# Redesigning a minibinder for a Pedobacter N-acetyltransferase domain-containing protein

The target is an N-acetyltransferase domain-containing protein from Pedobacter.

Target sequence: MKIIQSSTINPVQKKAIHDLWNQEYPAKLKHGELNDLDDYLSGLADVEYHLLTSPSEEVVGWALRFTRNNQPWFAVVIDSNLHGQGHGRRLLDEMKKHTAELNGWVIDHNKDLKENGEYYRSPLGFYLKNEFIILPETRLELEKMSAVAIRWVNKK

Starting binder, 67 residues: SINYAALSDEEAEELMEEVEEKFEDLFEWFEEKMEENGDDDDLGPAEAFFQFMLDPLMDIYEKLKNR

Predicted starting complex, target first:
């Protein structure tokens, strides 16, 4: 597998991104106009793509770097059939080579208990292990869900 | 695409309710994926995967909140 960086995508790559999006995005989240991928991508400033490609040159994952509120942000998606193979870390490490900072959103719902008395699991552990910090004042709080901003800064 | 400046307060409230429903659906889906895989402390690929599912909804939410 290799990772290709580009500021533009060709029609073949765009179709592959749409196919992966439709494969991975839950069906009940796709209806309505709120989750249109083209609307989301068209609204991003200074976008850079990192495409994870198979030996047959099929796109099986991708990451975005973009500018939001004058800061560098990111988002990552990988084919769920490839989970547990370290590709998420590889895409993250590749993005770090091209920027001094990365900002993102992560669910931190472990603050509340489930009905069975157990805590919800949180994806924060992965990002903390990869040298991200939590920005505790930059957050969304809903009754049943919360999200917090995370940041990585290149330590020279 | 949404013209946030043109929304009435009532339209913005209705859209915010829809966004909050999408967050709940995303959370339920995330929960199901975590339950299927058992109690695993290393969520590397799954964590990266869910981050992208979250960002488009956060973008809409912030724009509605700050319109």
């Amino acid at each position: 597998m290799k990772i290709i960086q580009s500021s533009t995508i060709n029609p073949v790559q765009k179709k592959a991104i749409h196919d992966l999006w439709n494969q991975e995005y839950p069906a009940k989240l796709k209806h309505g106009e709120l989750n249109d991928l083209d609307d989301y991508l068209s609204g991003l400033a200074d976008v850079e793509y990192h495409l994870l490609t198979s030996p047959s040159e099929e796109v099986v994952g991708w990451a975005l770097r973009f500018t939001r509120n004058n800061q560098p942000w990111f988002a990552v998606v990988i084919d769920s059939n490839l989970h547990g193979q370290g590709h998420g870390r590889r895409l993250l490490d590749e993005m770090k080579k091209h920027t001094a900072e990365l900002n993102g959103w992560v669910i931190d719902h472990n603050k509340d208990l489930k009905e069975n008395g157990e805590y919800y699991r949180s994806p924060l552990g992965f990002y903390l292990k990869n040298e991200f910090i939590i920005l505790p004042e930059t957050r969304l709080e809903l009754e049943k869900m919360s999200a917090v901003a995370i940041r990585w800064v290149n330590k020279k | 695409s949404i013209n946030y400046a043109a929304l009435s307060d009532e339209e913005a409230e209705e859209l915010m309710e829809e966004v909050e429903e999408k967050f709940e659906d995303l959370f339920e889906w995330f929960e199901e994926k975590m339950e299927e895989n058992g109690d695993d402390d290393d969520l590397g690929p799954a964590e990266a995967f869910f981050q992208f599912m979250l960002d488009p909804l956060m973008d809409i939410y912030e724009k509605l909140k700050n319109r």

Every structure and binding outcome here is a prediction, with no experimental measurement behind it.

## Design 1: E18→L + W29→Y + M58→F

Q: Against the starting binder, our first baseline, would E18→L + W29→Y + M58→F be a predicted gain or loss for binding?

A: A large loss. In the baseline, binder E18 rests on target L34, W29 on target P26, and M58 on target W105 and L140. A rigid phenylalanine may fit less easily than flexible methionine, but the variant has no reliable pose to confirm this.

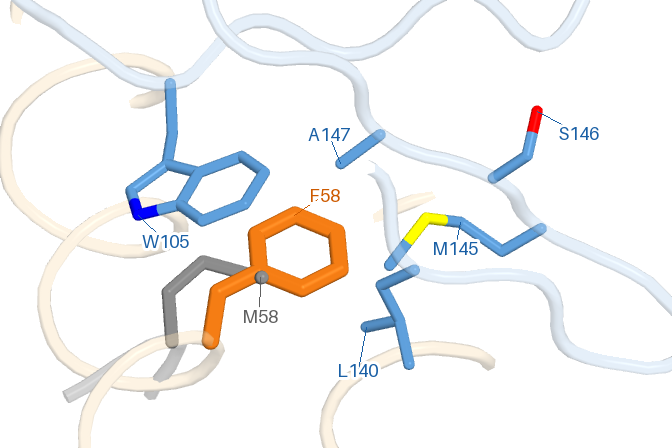
M58→F overlaid on the baseline pose near target W105 and L140, with the old side chain gray, the new one orange and target residues blue. Throughout, dashed lines are the polar contacts of just the one model drawn; the text follows the consensus of the predictions, so the two can differ.

## Design 2: F23→N + E31→D + E47→Y

Q: How does predicted binding shift, if at all, with F23→N + E31→D + E47→Y?

A: Sharply downward. Binder F23 lies against target L140, L142 and M145, a greasy patch that probably suits polar asparagine poorly. Binder E31 and E47 touch target Y120 and P123, respectively; where their replacements sit is uncertain.

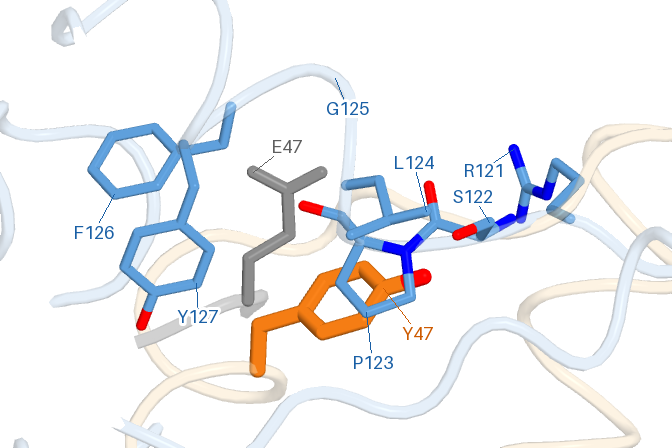
E47→Y overlaid on the baseline pose near target P123, F126 and Y127.

## Design 3: L26→W + F52→V + D55→M

Q: Does L26→W + F52→V + D55→M gain or lose predicted affinity?

A: It loses affinity, and its placement is uncertain. Binder L26 touches target L29, while F52 fills a pocket of target W21, Y40, W62, L64, A75 and V77 that valine would probably underfill. Methionine cannot reproduce binder D55's salt bridge to target R68 and is a poor substitute in its hydrogen bond to target Y40.

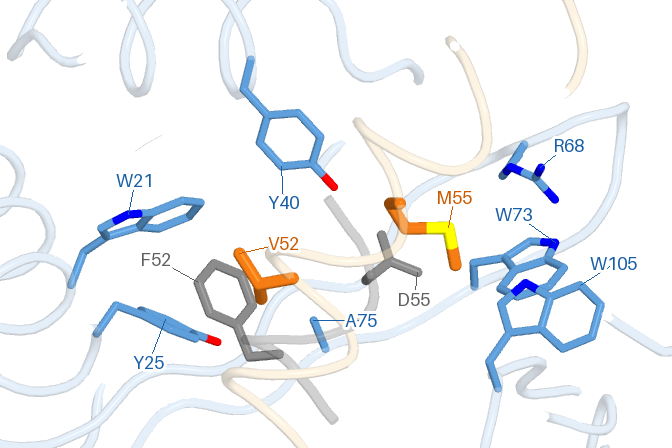
F52→V + D55→M with target W21, Y40 and R68.

## Design 4: L26→F + Q51→W

Q: Would L26→F + Q51→W help or hurt the modelled interaction?

A: Hurt. Binder L26 leans on target L29, and Q51 on target Y127. Both replacements are bulky aromatics, so crowding is plausible, though no trustworthy pose emerges to show it.

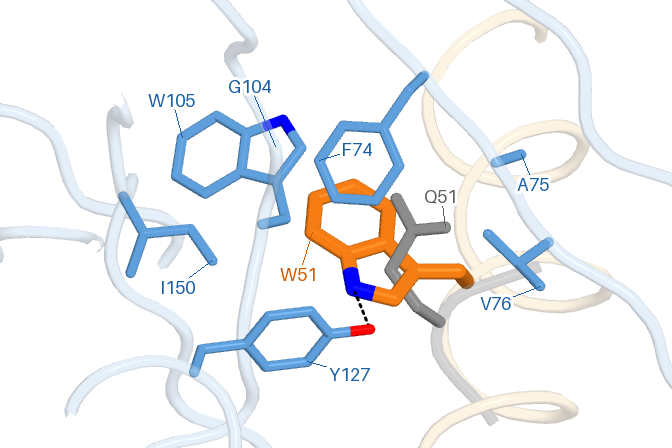
Q51→W with target V76, W105 and Y127.

## Design 5: E18→Y + M53→Y

Q: With E18→Y + M53→Y, is the binder predicted to become less sticky toward the target?

A: Yes, much less sticky. Binder E18 contacts target L34, and M53 contacts target Y25. Two flexible side chains give way to rings, but the variant cannot be placed reliably and the old contacts do not explain the drop.

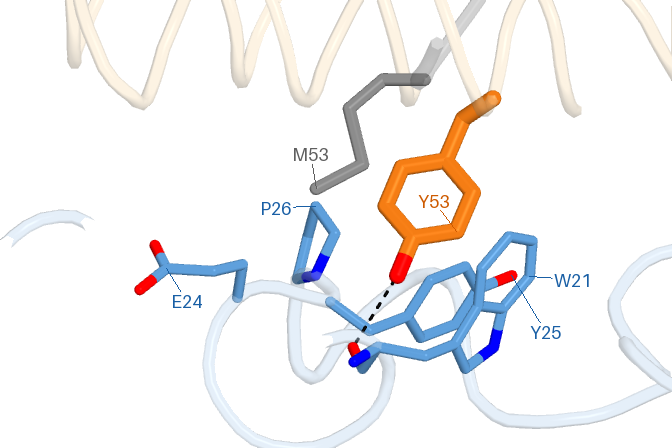
M53→Y with target W21, Y25 and P26.

## Design 6: D41→N + P45→Q + F52→Y

Q: What is the verdict on D41→N + P45→Q + F52→Y: tighter, looser or the same predicted binding?

A: Looser, with no dependable pose. Binder D41 only grazes target K129, and P45 rests on target H83. Tyrosine at 52 would bring a hydroxyl into a largely nonpolar pocket, which may be costly without a hydrogen-bond partner.

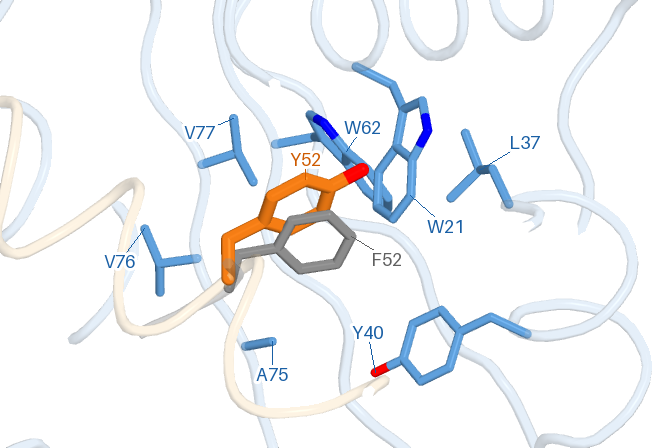
F52→Y with target W21, Y40, W62 and V77.

## Design 7: F23→M + Q51→N

Q: Would F23→M + Q51→N be a gain or a loss for predicted binding?

A: A gain, and both changes enter the baseline. Binder M23 keeps the hydrophobic contacts with target L140, L142 and M145. Binder N51 trades packing against target Y127 for a hydrogen bond to the backbone of target W105, suggesting that the shorter amide suits this strand. Binder E24 and D42 also gain hydrogen bonds, to the backbones of target E143 and G88.

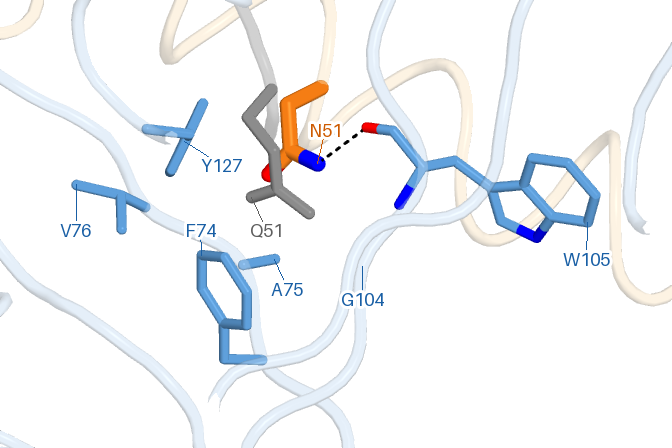
Q51→N with target V76, W105 and Y127.

## Design 8: E31→P + E35→R + D40→G

Q: Which way, if any, does modelled binding shift with E31→P + E35→R + D40→G?

A: Upward, making this the baseline. Binder position 31 has no steady contact before or after, while R35 newly reaches target Y120. Binder D40 lay against target G125; glycine merely brushes that area. It may let the binder's loop settle differently, since L43 now meets target I78 and D42 hydrogen-bonds to the backbone of target Q85.

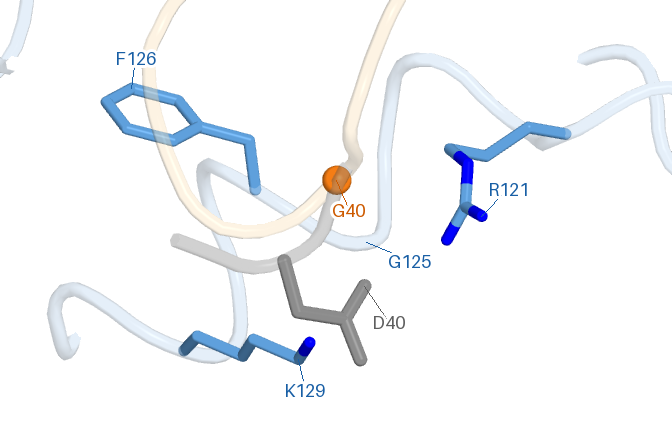
D40→G with target R121, G125, F126 and K129.

## Design 9: F27→L + G40→D + N51→Q

Q: Compared with the baseline, does F27→L + G40→D + N51→Q gain or lose predicted affinity?

A: It loses a great deal. Binder L27 keeps target M145 but lets go of target I107 and H109. Binder Q51 holds the backbone of target W105 and adds a hydrogen bond to target Y127, but loses N51's bond to the backbone of target V76. Binder D40 forms a salt bridge with target R121, so new polar contacts alone do not guarantee improvement.

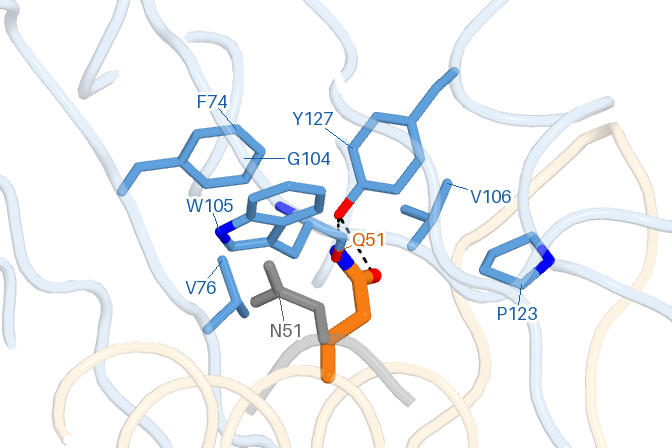
N51→Q with target V76, W105 and Y127.

## Design 10: F27→Y + L43→F + F49→Y

Q: Is F27→Y + L43→F + F49→Y expected to help or hurt the interaction?

A: Hurt, badly, leaving the pose unresolved. Binder F27 contacts target I107, H109 and M145, and F49 contacts target P26; each acquires a hydroxyl. Binder L43 nestles among target V76, I78, G88, F126 and Y127, where a ring may be too large.

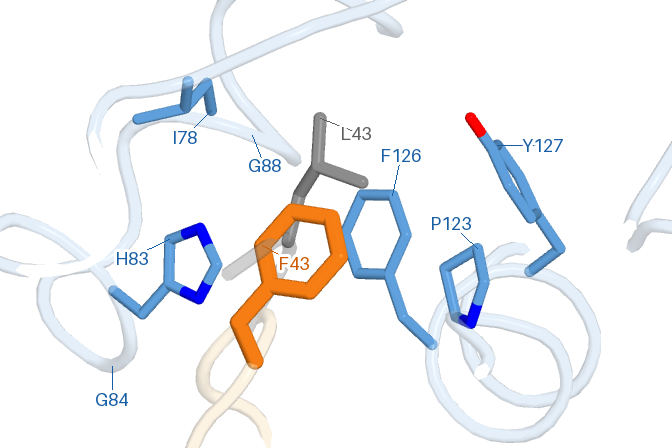
L43→F with target I78, G88, F126 and Y127.

## Design 11: M34→E + L43→I + P56→M

Q: Does M34→E + L43→I + P56→M make the binder less sticky in the prediction?

A: No, stickier, and all three changes carry forward. Binder position 34 still makes no steady contact, and I43 keeps leucine's partners except target V76. Binder M56 adds target N35 to proline's contacts with target W21 and Y40, and may also make a more regular helix. Binder E18 gains hydrogen bonds to the backbone of target E33 and L34.

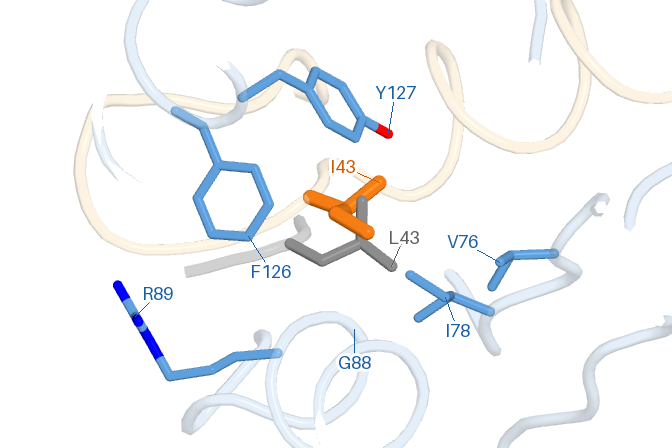
L43→I with target I78, G88, F126 and Y127.

## Design 12: I2→D + E18→D + F52→Y

Q: For I2→D + E18→D + F52→Y, is predicted binding tighter, looser or the same?

A: Far looser, with no reliable placement. Binder I2 hardly reaches the target. Aspartate at 18 may be too short to bond with the backbone of target E33 and L34, and tyrosine again brings a hydroxyl to F52's pocket.

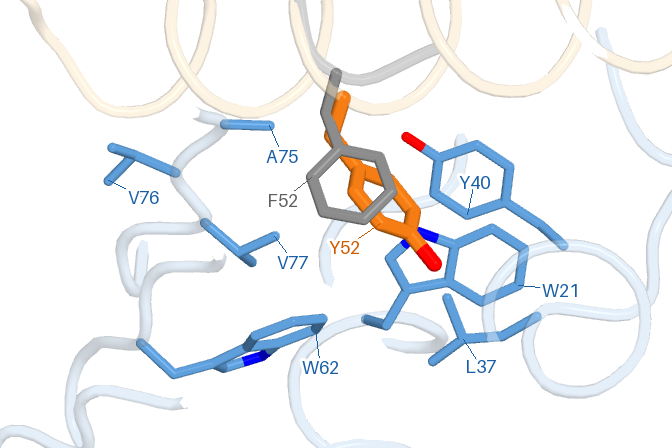
F52→Y overlaid on the baseline pose near target W21, L37, Y40 and W62.

## Design 13: F27→G + D42→K + F50→T

Q: Would F27→G + D42→K + F50→T be a computed gain or loss for binding?

A: Neither one, so the baseline stays. Binder G27 nearly loses contact with target M145. Binder K42 gives up aspartate's hydrogen bonds to the backbone of target G86 through R89 and lies against target F126 instead, while T50 keeps target I107. New contacts, including binder K22's hydrogen bond to target Y25, may compensate.

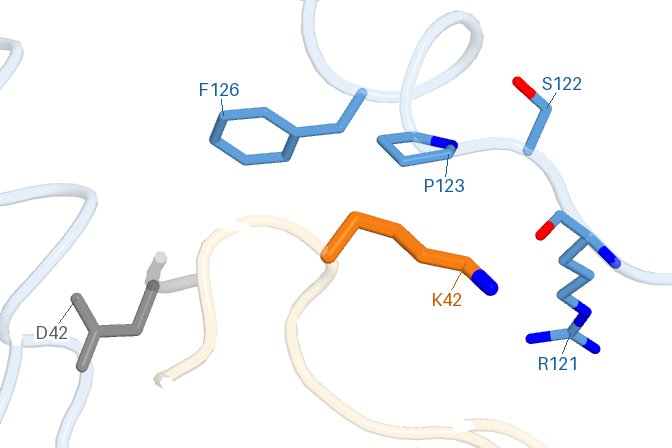
D42→K near target P123 and F126, with the old binder overlaid on the new pose.

## Design 14: E47→R + A48→S + F50→T

Q: How, if at all, does E47→R + A48→S + F50→T shift predicted binding?

A: It shifts upward, and this becomes the baseline. Binder R47 lies against target F126, replacing glutamate's contacts with target P123 and Y127. Binder S48 keeps target V76 and I78, adds target V77 and hydrogen-bonds to the I78 backbone, so a small polar residue seems to suit this strand. Binder T50 retains target I107, and K33 gains a hydrogen bond to target S80.

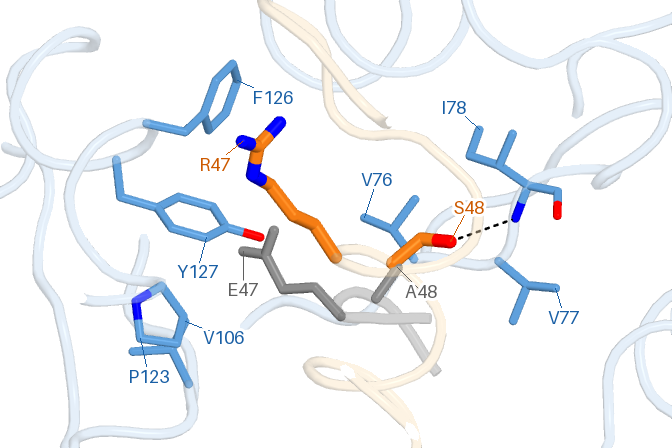
E47→R + A48→S with target V76, V77, I78 and F126.

## Design 15: E18→I + P45→G + D59→I

Q: Is E18→I + P45→G + D59→I predicted to gain or lose affinity?

A: It loses heavily, and the pose is uncertain. Isoleucine's side chain can supply neither binder E18's hydrogen bonds to target E33 and L34 nor binder D59's salt bridge to target R68. Glycine also removes the proline ring that rests on target S80 and H83.

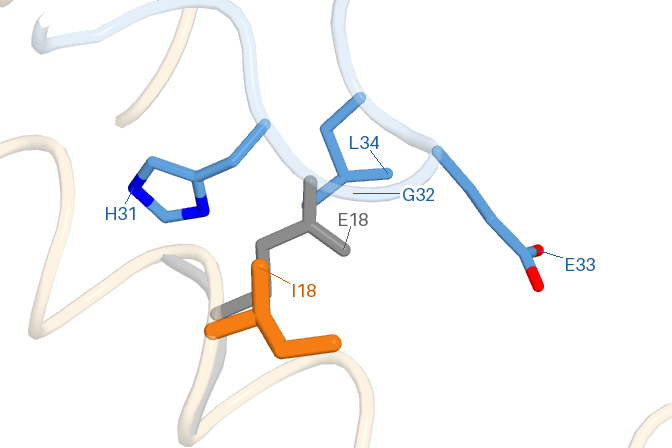
E18→I overlaid on the baseline pose near target G32, E33 and L34.

## Design 16: K33→Q + D55→R

Q: Would K33→Q + D55→R help or hurt predicted binding?

A: Hurt, severely, with no dependable pose. Binder K33 hydrogen-bonds to target S80, which glutamine could in principle also do. Binder D55 pairs with target R68 and Y40, so a longer, positive arginine seems the likelier problem.

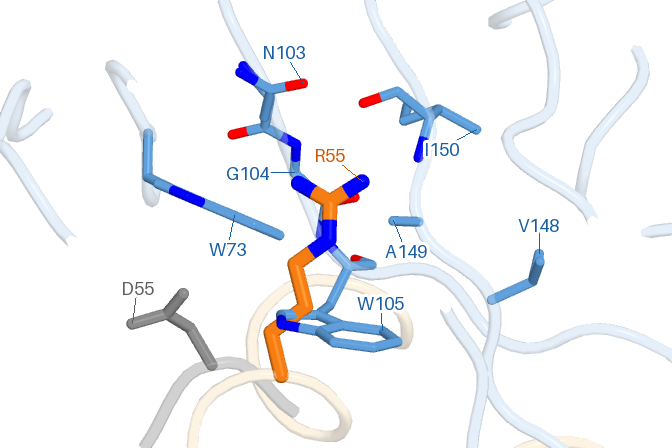
D55→R overlaid on the baseline pose near target W73, G104 and W105.

## Design 17: F30→N + D41→E

Q: With F30→N + D41→E, does the modelled binder become less sticky?

A: Yes, far less. Binder N30 loses phenylalanine's contact with target P123. Binder E41 keeps its charge yet loses the salt bridge to target R89, suggesting that length matters too. Binder E28's salt bridge to target K28 also disappears.

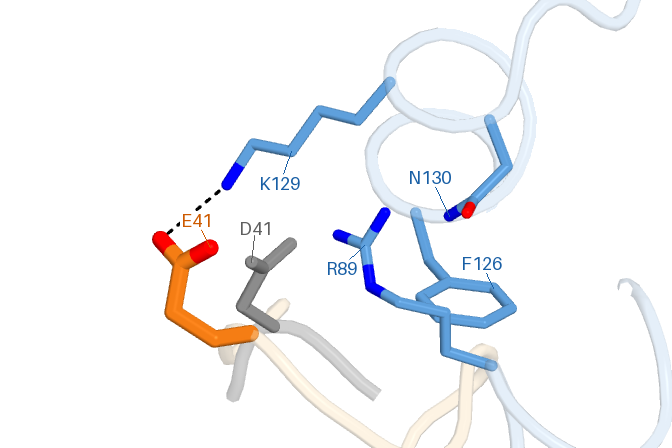
D41→E with target R89, F126 and K129.

## Design 18: E18→N + E20→F + F52→W

Q: What is the predicted verdict on E18→N + E20→F + F52→W: tighter, looser or the same?

A: Much looser, and the variant cannot be placed with confidence. Asparagine shortens and neutralizes binder E18, perhaps weakening its hold on target E33 and L34. Binder E20 touches target L142, which might accept a ring, but tryptophan may overfill F52's pocket.

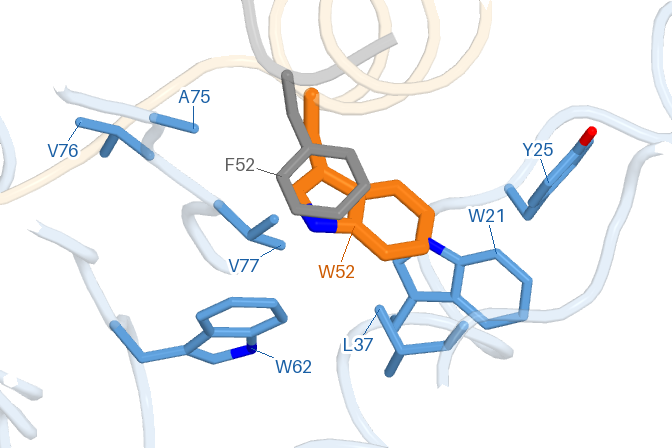
F52→W overlaid on the baseline pose near target W21, L37, W62 and V77.

## Design 19: E20→R + F27→K + D59→E

Q: Would E20→R + F27→K + D59→E be a gain or a loss for predicted binding?

A: A large loss, without a reliable pose. The binder's charge reverses beside target L142, and lysine brings a charge to nonpolar target I107 and M145. Since design 13 tolerates glycine at 27, losing the ring alone is a weak explanation. Lengthening binder D59 may disturb its salt bridge with target R68.

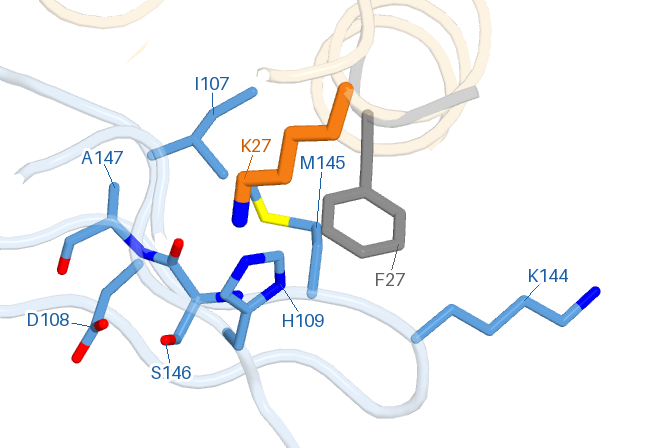
F27→K overlaid on the baseline pose near target I107, H109 and M145.

## The resulting binder

Design 14 is the best overall, with a confidently modelled interface and much better predicted binding than the start. It combines the changes of designs 7, 8, 11 and 14.

Final sequence: SINYAALSDEEAEELMEEVEEKMEDLFEWFPEKERENGDGDDIGPARSFTNFMLDMLMDIYEKLKNR

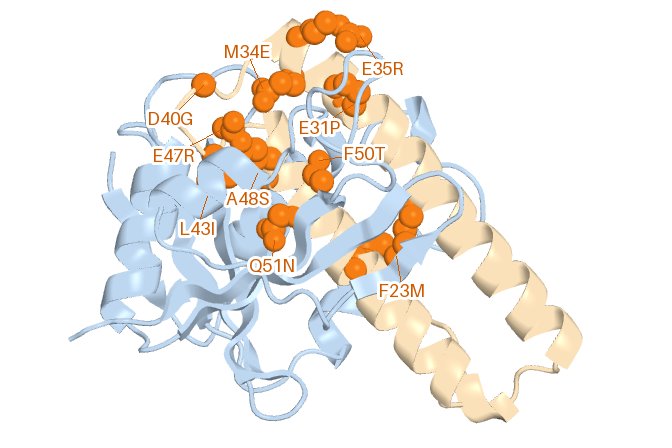
The final complex, with the target pale blue, the binder pale orange and side chains that differ from the start as orange spheres.

## What this target wants from a binder

Because every design combines changes, preferences at single positions are inferences. The predictions favor a second binder helix anchored by F52 in the pocket around target W21, Y40 and W62, with D55 and D59 pairing with target R68. They favor short polar side chains, S48 and N51, bonding to the backbone of target I78, V76 and W105, and methionine at binder 56 against target N35 and Y40.

On the binder's first helix, they favor E18 reaching the backbone of target E33 and L34, M23 on target L140, L142 and M145, and F30 on target P123. In the binder's loop, they favor glycine at 40, aspartate at 41 facing target R89, and an aliphatic residue at 43 beside target F126. Binder positions 27, 42 and 50 appear more tolerant, though not of every combination.

The predictions argue against replacing binder E18 or F52, removing or altering the aspartates that face target arginines, and adding bulk at binder 26, 43 or 51.